Minibinder design against a DUF433 domain-containing protein

The target is a DUF433 domain-containing protein: MSTTLTDIGTLIVSTPGICGGRPRITGTRMSVMSIAIDYNAGMTVEEILQEFPHLNLGQIYAALTYYHVNKFSIDQEITAYYEECDRLEKEQLNSLLASALKTKINPLLYKNKGVKDSSKN

The starting minibinder is: SDDDDDKAAKKAELRRLLEKAKALRRELEGINDLLDVFAIRIIQNIRAFLDDDDDDDIGEFIEIVKIKLKEIEIQLKKIKKNQ

Here is the predicted structure of the unmutated complex.
């Protein structure tokens, strides 16, 4: 088994068209934003590692380092998502949340969807 | 009392739903940003409810959580079918 030094700058990647181009841990789909949200909610690095056992400490610290270096931009994204969630929850009564989720997920799933008033729950 | 047993059972159910929400979040990793944030918000809401000393309306809260988690499951299954 060979030991090589890792350039920590390679631990975070942004790829257009993948995860909306948001920075993520290289080799995973775990976004920096997702880890930052947990950290800001008071989770320790050890707790994050327990929740995501496919990660290691180096990956988590790289994501947190990236977050703190780019804090203003990433905080703005987090706030925007929280504001969208708040708005949709206030408007959920008319299936508005379901329509927004389908638009984000796959336009083909929106094909002839019954957004008629008879399907309320 | 029976009242204390009923509330303990409902708190146990809510903790089960918390673990389900965490599992869904892991499945959603990188698939859909809005669904991911909704799952995180559900997790945060459950944690806040469990941390509150006042557990009035726990039954109603459980039903709301079940509905929100079911919606996420439906949307996730649709995504996986199309892959």

All structures and binding outcomes here are computed predictions, not measurements.

Trial 1 makes G30D and Q44L in the binder. Gly30, in a loop, grazes target Cys19 and Arg29, while Gln44, on helix 2, grazes target Ile37, Ala41 and Tyr82. The modelled interface deteriorates sharply. The variant cannot be placed reliably, so contacts do not reveal which change is responsible.

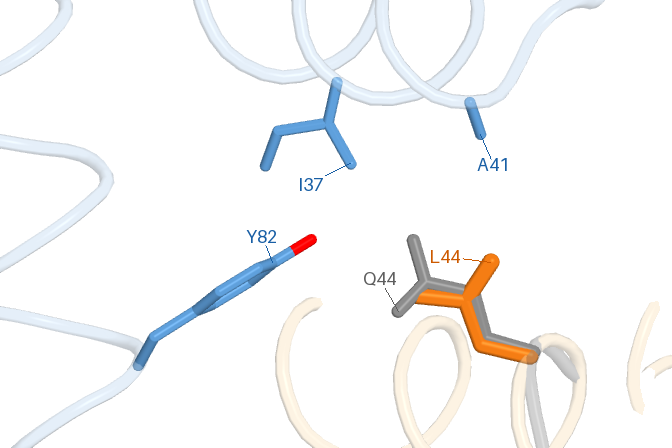
Q44L overlaid on the earlier pose near target Ile37, Ala41 and Tyr82, with the old side chain gray, the new one orange and target residues blue. Dashes in these pictures mark polar contacts in a single prediction; the text counts only contacts that most of the models share.

Trial 2 makes R25Y and R26V on helix 1. Arg25 hydrogen-bonds to target Ser34 and forms a salt bridge with Asp38, Arg26 pairs with target Glu51, and both lie against target Phe52. The variant is predicted to bind far worse. It has no dependable pose, plausibly because two acidic target residues lose positive partners at once.

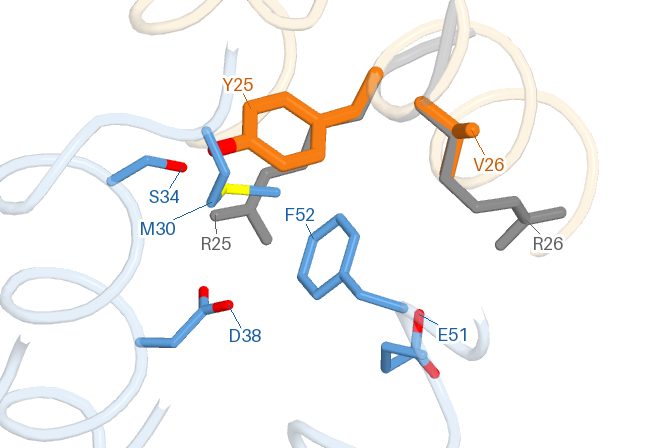
R25Y and R26V on the earlier pose, near target Asp38, Glu51 and Phe52.

Trial 3 makes L34Y and Q44F on helix 2. Leu34 rests against target Glu84 and Leu88, and Gln44 has its light contacts around target Ala41. The modelled interaction gets much weaker. No clear pose emerges; the rings may be too bulky, but neither is tested alone.

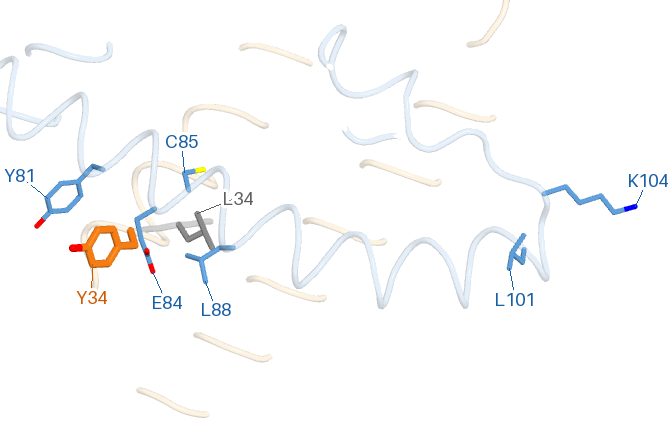
L34Y near target Tyr81, Glu84 and Leu88.

Trial 4 combines F38Q, D57V and K68R. Phe38, on helix 2, contacts target Cys85 and Glu89, loop residue Asp57 has no lasting contact, and Lys68, on helix 3, just reaches target Glu89 and Gln92. The modelled interface improves, and all three changes are kept. Gln38 still meets target Cys85 and Val57 stays free, while Arg68 lies against target Glu89 and forms a salt bridge with it. That charge pair probably helps, outweighing a lost hydrogen bond from binder Arg41 to the backbone of target Tyr82, though its effect is not isolated.

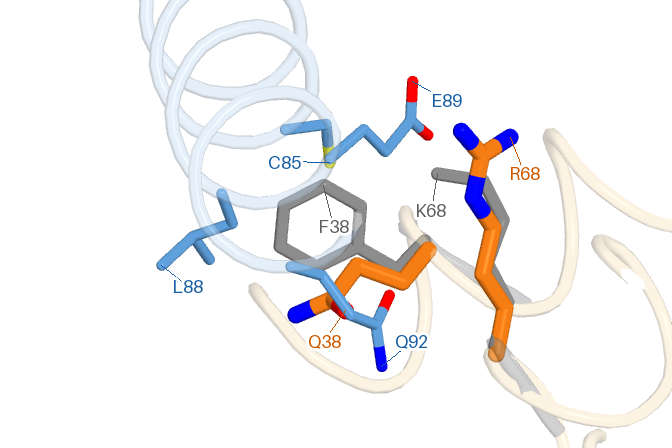
K68R and F38Q near target Cys85 and Glu89, with the old binder overlaid on the new pose.

Trial 5 makes R25L and G30E. Arg25 engages target Ser34, Asp38 and Phe52, and Gly30 now shares a backbone hydrogen bond with target Arg29. Predicted binding is far worse than for the best design so far, with no reliable pose. Leucine cannot pair with target Asp38, and the loop may also need glycine's flexibility.

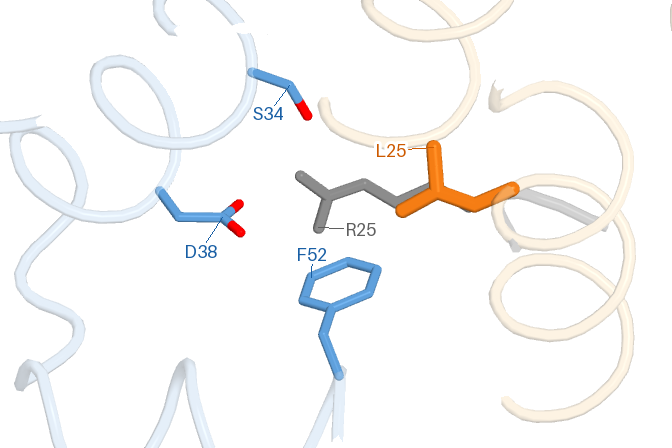
R25L on the earlier pose, near target Ser34, Asp38 and Phe52.

Trial 6 makes Q44L and I67Y. Gln44 sits against target Ala41, and Ile67, on helix 3, against target Leu96. The modelled interaction gets stronger, making this the best design so far. The pose shifts, with Leu44 still on target Ala41 and Tyr67 meeting target Gln92. Since Leu44 finds no new partner, the broad tyrosine ring seems the likelier contributor.

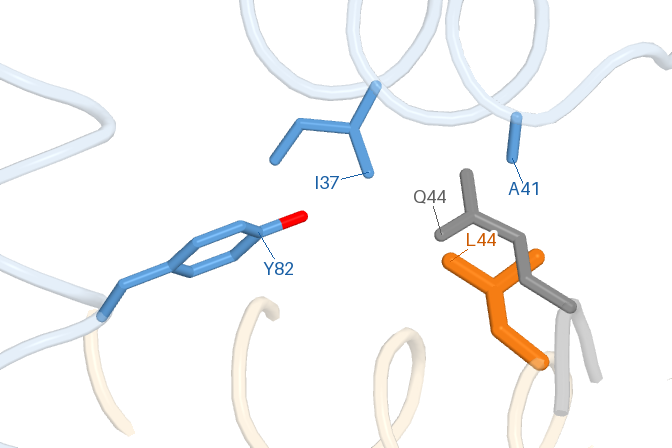
Q44L near target Ile37, Ala41 and Tyr82.

Trial 7 combines R25Y, D54Y and E60F. Arg25 holds target Asp38 and Phe52, whereas Asp54, in a loop, and Glu60, on helix 3, have no consistent partner. The modelled interface deteriorates greatly. The pose is uncertain, but losing the salt bridge to target Asp38 is again a likely cause.

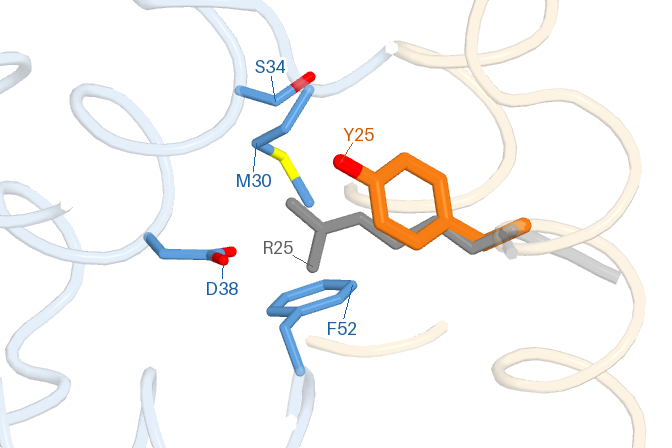
R25Y on the earlier pose, near target Asp38 and Phe52.

Trial 8 makes D52P and D54E, at loop positions without stable target contacts. The variant is predicted to bind worse. Neither new residue engages the target either, so the contacts leave this unexplained.

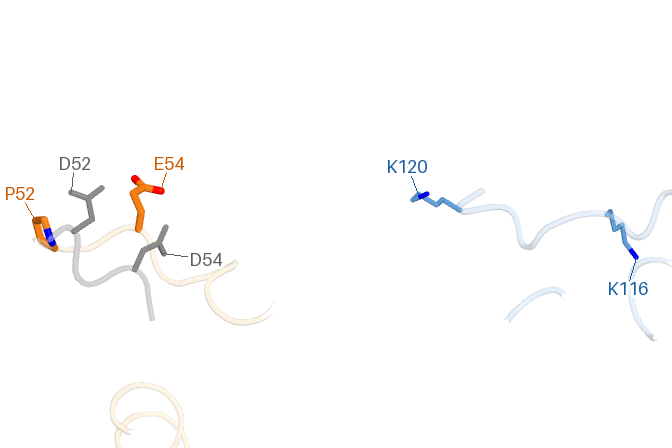
D52P and D54E, with target Lys116 and Lys120.

Trial 9 makes D36L and L44Q on helix 2. Asp36 hydrogen-bonds to target Ser34, and Leu44 rests on target Ala41. The modelled interface improves, and both changes carry forward. Leu36 only brushes target Ser34, and the restored Gln44 brushes target Ile37 and Ala41. Meanwhile, binder Glu29 gains a hydrogen bond to target Ser34, and binder Asp33 settles against target Met33. Removing the charge at position 36 may let these acidic neighbours sit better, though the reversion could also contribute.

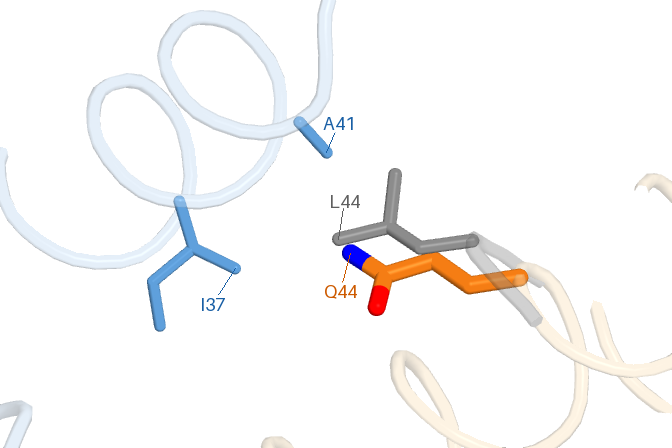
L44Q near target Ile37 and Ala41.

Trial 10 combines G30M, D33I and R68Y. Gly30 skims target Cys19 and Arg29, and Arg68 pairs with target Glu89. Asp33, on helix 2, forms a salt bridge with target Arg22, hydrogen-bonds to Tyr81 and touches Met33. The modelled interaction gets much weaker. Met30 spreads over target Ile18, Cys19, Arg24 and Arg29, Ile33 stays against target Met33 and Tyr81, and Tyr68 meets target Glu89, Gln92 and Tyr110. New hydrogen bonds form too, but these gains apparently cannot replace the salt bridges at positions 33 and 68.

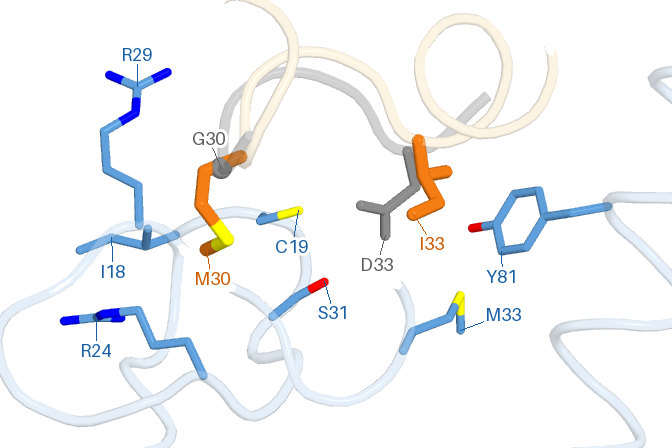
D33I and G30M near target Cys19, Arg29, Met33 and Tyr81.

Trial 11 makes K7V on helix 1 and D51K on helix 2, where neither residue keeps in contact with the target. Predicted binding is essentially unchanged, and the changes are not kept. The new side chains also lack partners, which probably explains the indifference.

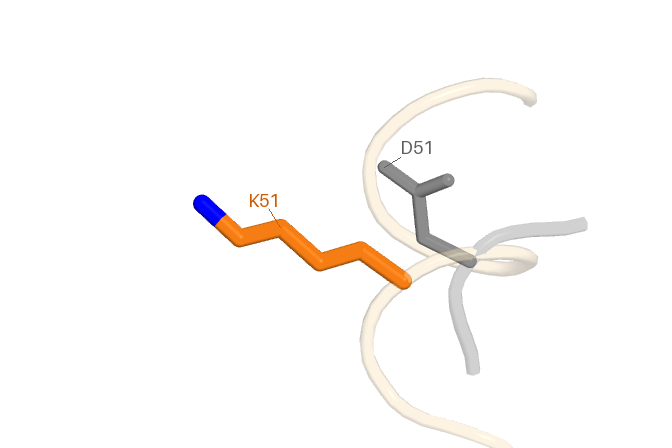
D51K, with no target residue close enough to draw.

Trial 12 makes R25L and I64V. Arg25 contacts target Asp38 and Phe52, and Ile64, on helix 3, contacts target Leu96. The modelled interface deteriorates severely. Val64 meets target Ile105 instead. Leu25 keeps target Phe52, but the salt bridge is gone, as is the bond from binder Glu29 to target Ser34. This suggests that hydrophobic contact alone is insufficient at position 25.

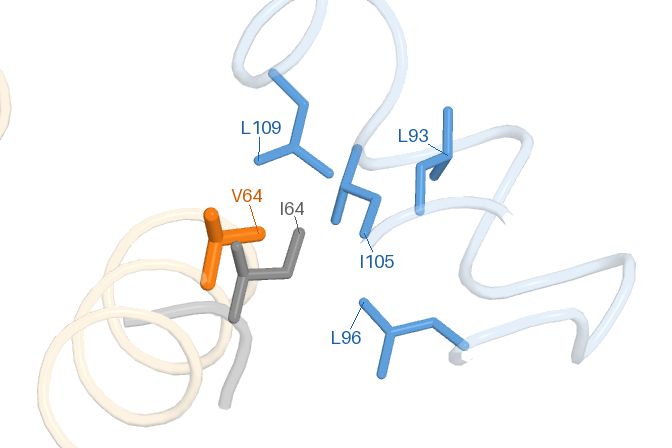
I64V near target Leu96 and Ile105.

Trial 13 combines V37W and A48Y on helix 2 with F61M on helix 3. Val37 nestles among target Tyr81, Tyr82 and Cys85; the other two have no regular partner. This design is predicted to bind far worse. In a shifted pose, Trp37 meets target Met33, Ile37 and Tyr81, Tyr48 grazes target Lys113, and Met61 reaches target Tyr110. Binder Asp33, Leu34 and Arg41 lose some packing, suggesting that tryptophan is too large and displaces the helix.

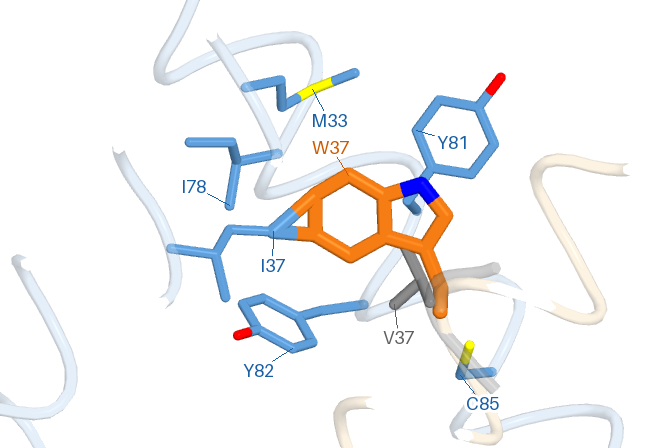
V37W near target Met33, Ile37, Tyr81 and Tyr82.

Trial 14 makes D33L and A48L. Asp33 engages target Arg22, Met33 and Tyr81, while Ala48 is free. The modelled interaction gets weaker. Leu48 finds no partner, and Leu33 touches the same residues as aspartate, without the salt bridge or hydrogen bond. Those polar links probably matter more than the packing gained by binder Ile40 and Gln44.

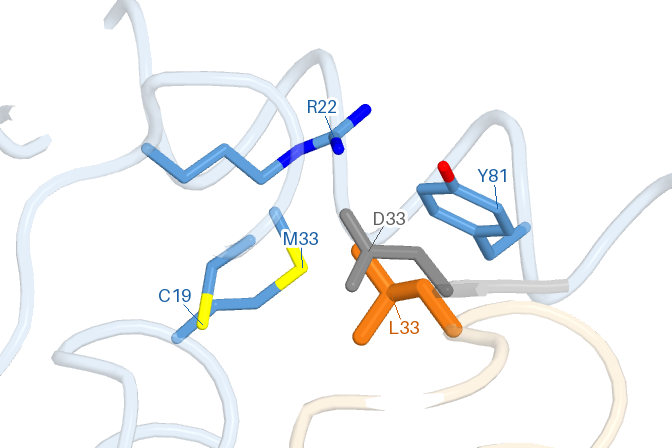
D33L near target Arg22, Met33 and Tyr81.

Trial 15 makes D33S and R47V on helix 2, where Asp33 pairs with target Arg22 and Arg47 with target Glu51. Predicted binding falls steeply, and the binder has no trustworthy placement. Neither replacement is charged, so losing both salt bridges is a reasonable explanation.

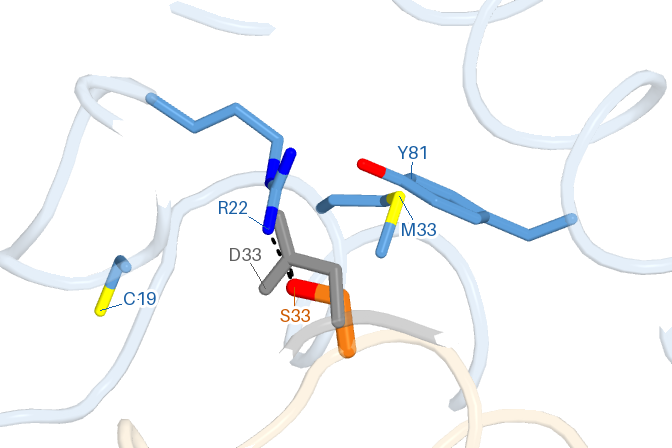
D33S near target Arg22, Met33 and Tyr81.

Trial 16 combines E29L, V37W and R41V. Loop residue Glu29 lies along target Arg29 and Met30 and bonds to Ser34. Val37 sits among target Tyr81, Tyr82 and Cys85. Arg41, on helix 2, shares the latter two and forms salt bridges with target Asp86 and Glu89. The modelled interaction gets far weaker. The pose moves, leaving Leu29 with only target Met30 and Val41 with only target Tyr82, while Trp37 extends to target Met33, Ile37 and Ile78. Lost polar links and added bulk may both contribute.

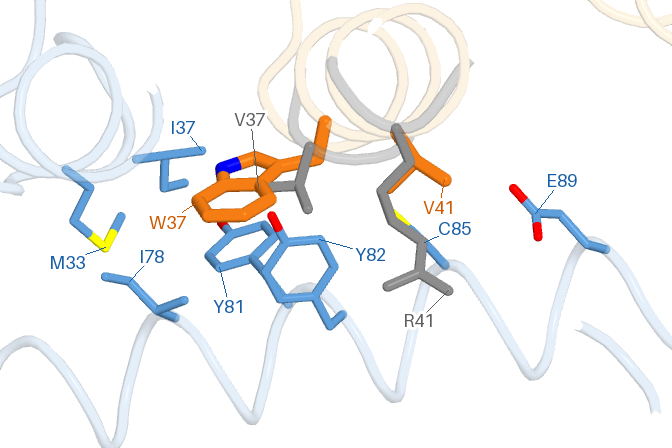
V37W and R41V near target Tyr81, Tyr82, Cys85 and Glu89.

Trial 17 makes L36P and Q44R. Leu36 lightly contacts target Ser34, as Gln44 does target Ile37 and Ala41. The modelled interface deteriorates heavily. Arg44 rests on target Ala41 and hydrogen-bonds to Tyr82, but Pro36 has no lasting contact, and the shifted pose costs binder Asp33 and Tyr67 some packing. Proline, which cannot donate a backbone hydrogen bond, may distort helix 2, although arginine could share the responsibility.

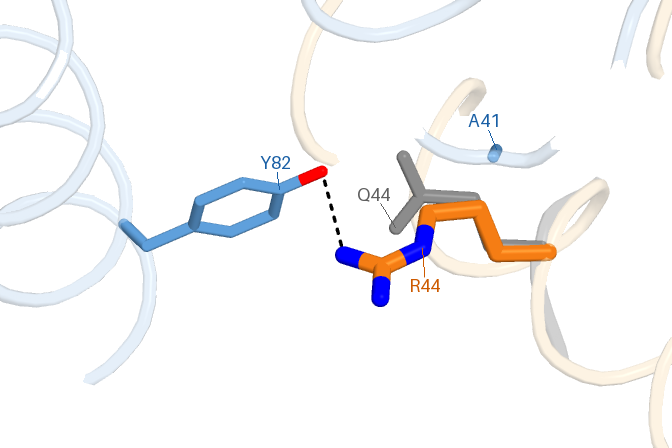
Q44R near target Ala41 and Tyr82, with the old binder overlaid on the new pose.

The best design overall comes from trial 9. It carries D36L, F38Q, D57V, I67Y and K68R, and is predicted to bind far better than the start, with a confidently modelled interface. Its sequence is: SDDDDDKAAKKAELRRLLEKAKALRRELEGINDLLLVQAIRIIQNIRAFLDDDDDDVIGEFIEIVKYRLKEIEIQLKKIKKNQ

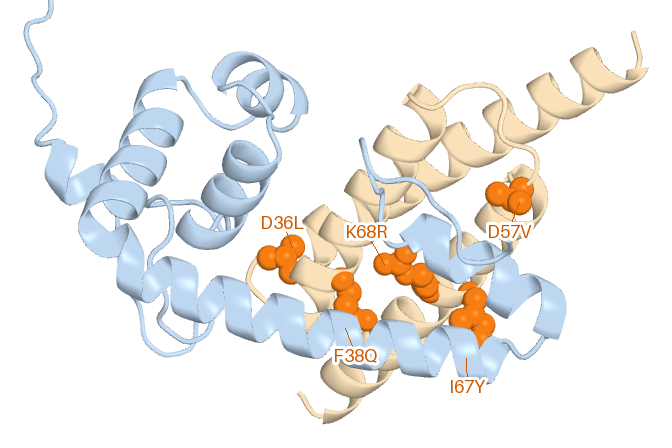
The final complex, with the target pale blue, the binder pale orange and side chains that differ from the start as orange spheres.

The predictions favor a binder that matches this target's charges around a compact hydrophobic contact. On the positive side, binder Arg25 pairs with target Asp38, Lys22 and Arg47 with target Glu51, Arg41 with target Asp86 and Glu89, and Arg68 with target Glu89. On the acidic side, binder Asp33 engages target Arg22 and Tyr81, and binder Glu29 bonds to target Ser34. Modest hydrophobic side chains at binder positions 34 and 37 fit the target helix from Tyr81 to Leu88, while binder Ile64 and Tyr67 cover target Leu96. Leu36 and Gln38 belong to the favored binder too, though their separate contributions are unknown.

The predictions disfavor trading salt bridges for neutral side chains, most consistently at binder positions 25 and 33, even when contact broadens. Replacing Gly30, placing large rings at 34 or 37, and putting proline in helix 2 also look best avoided, although each is tested only alongside other changes.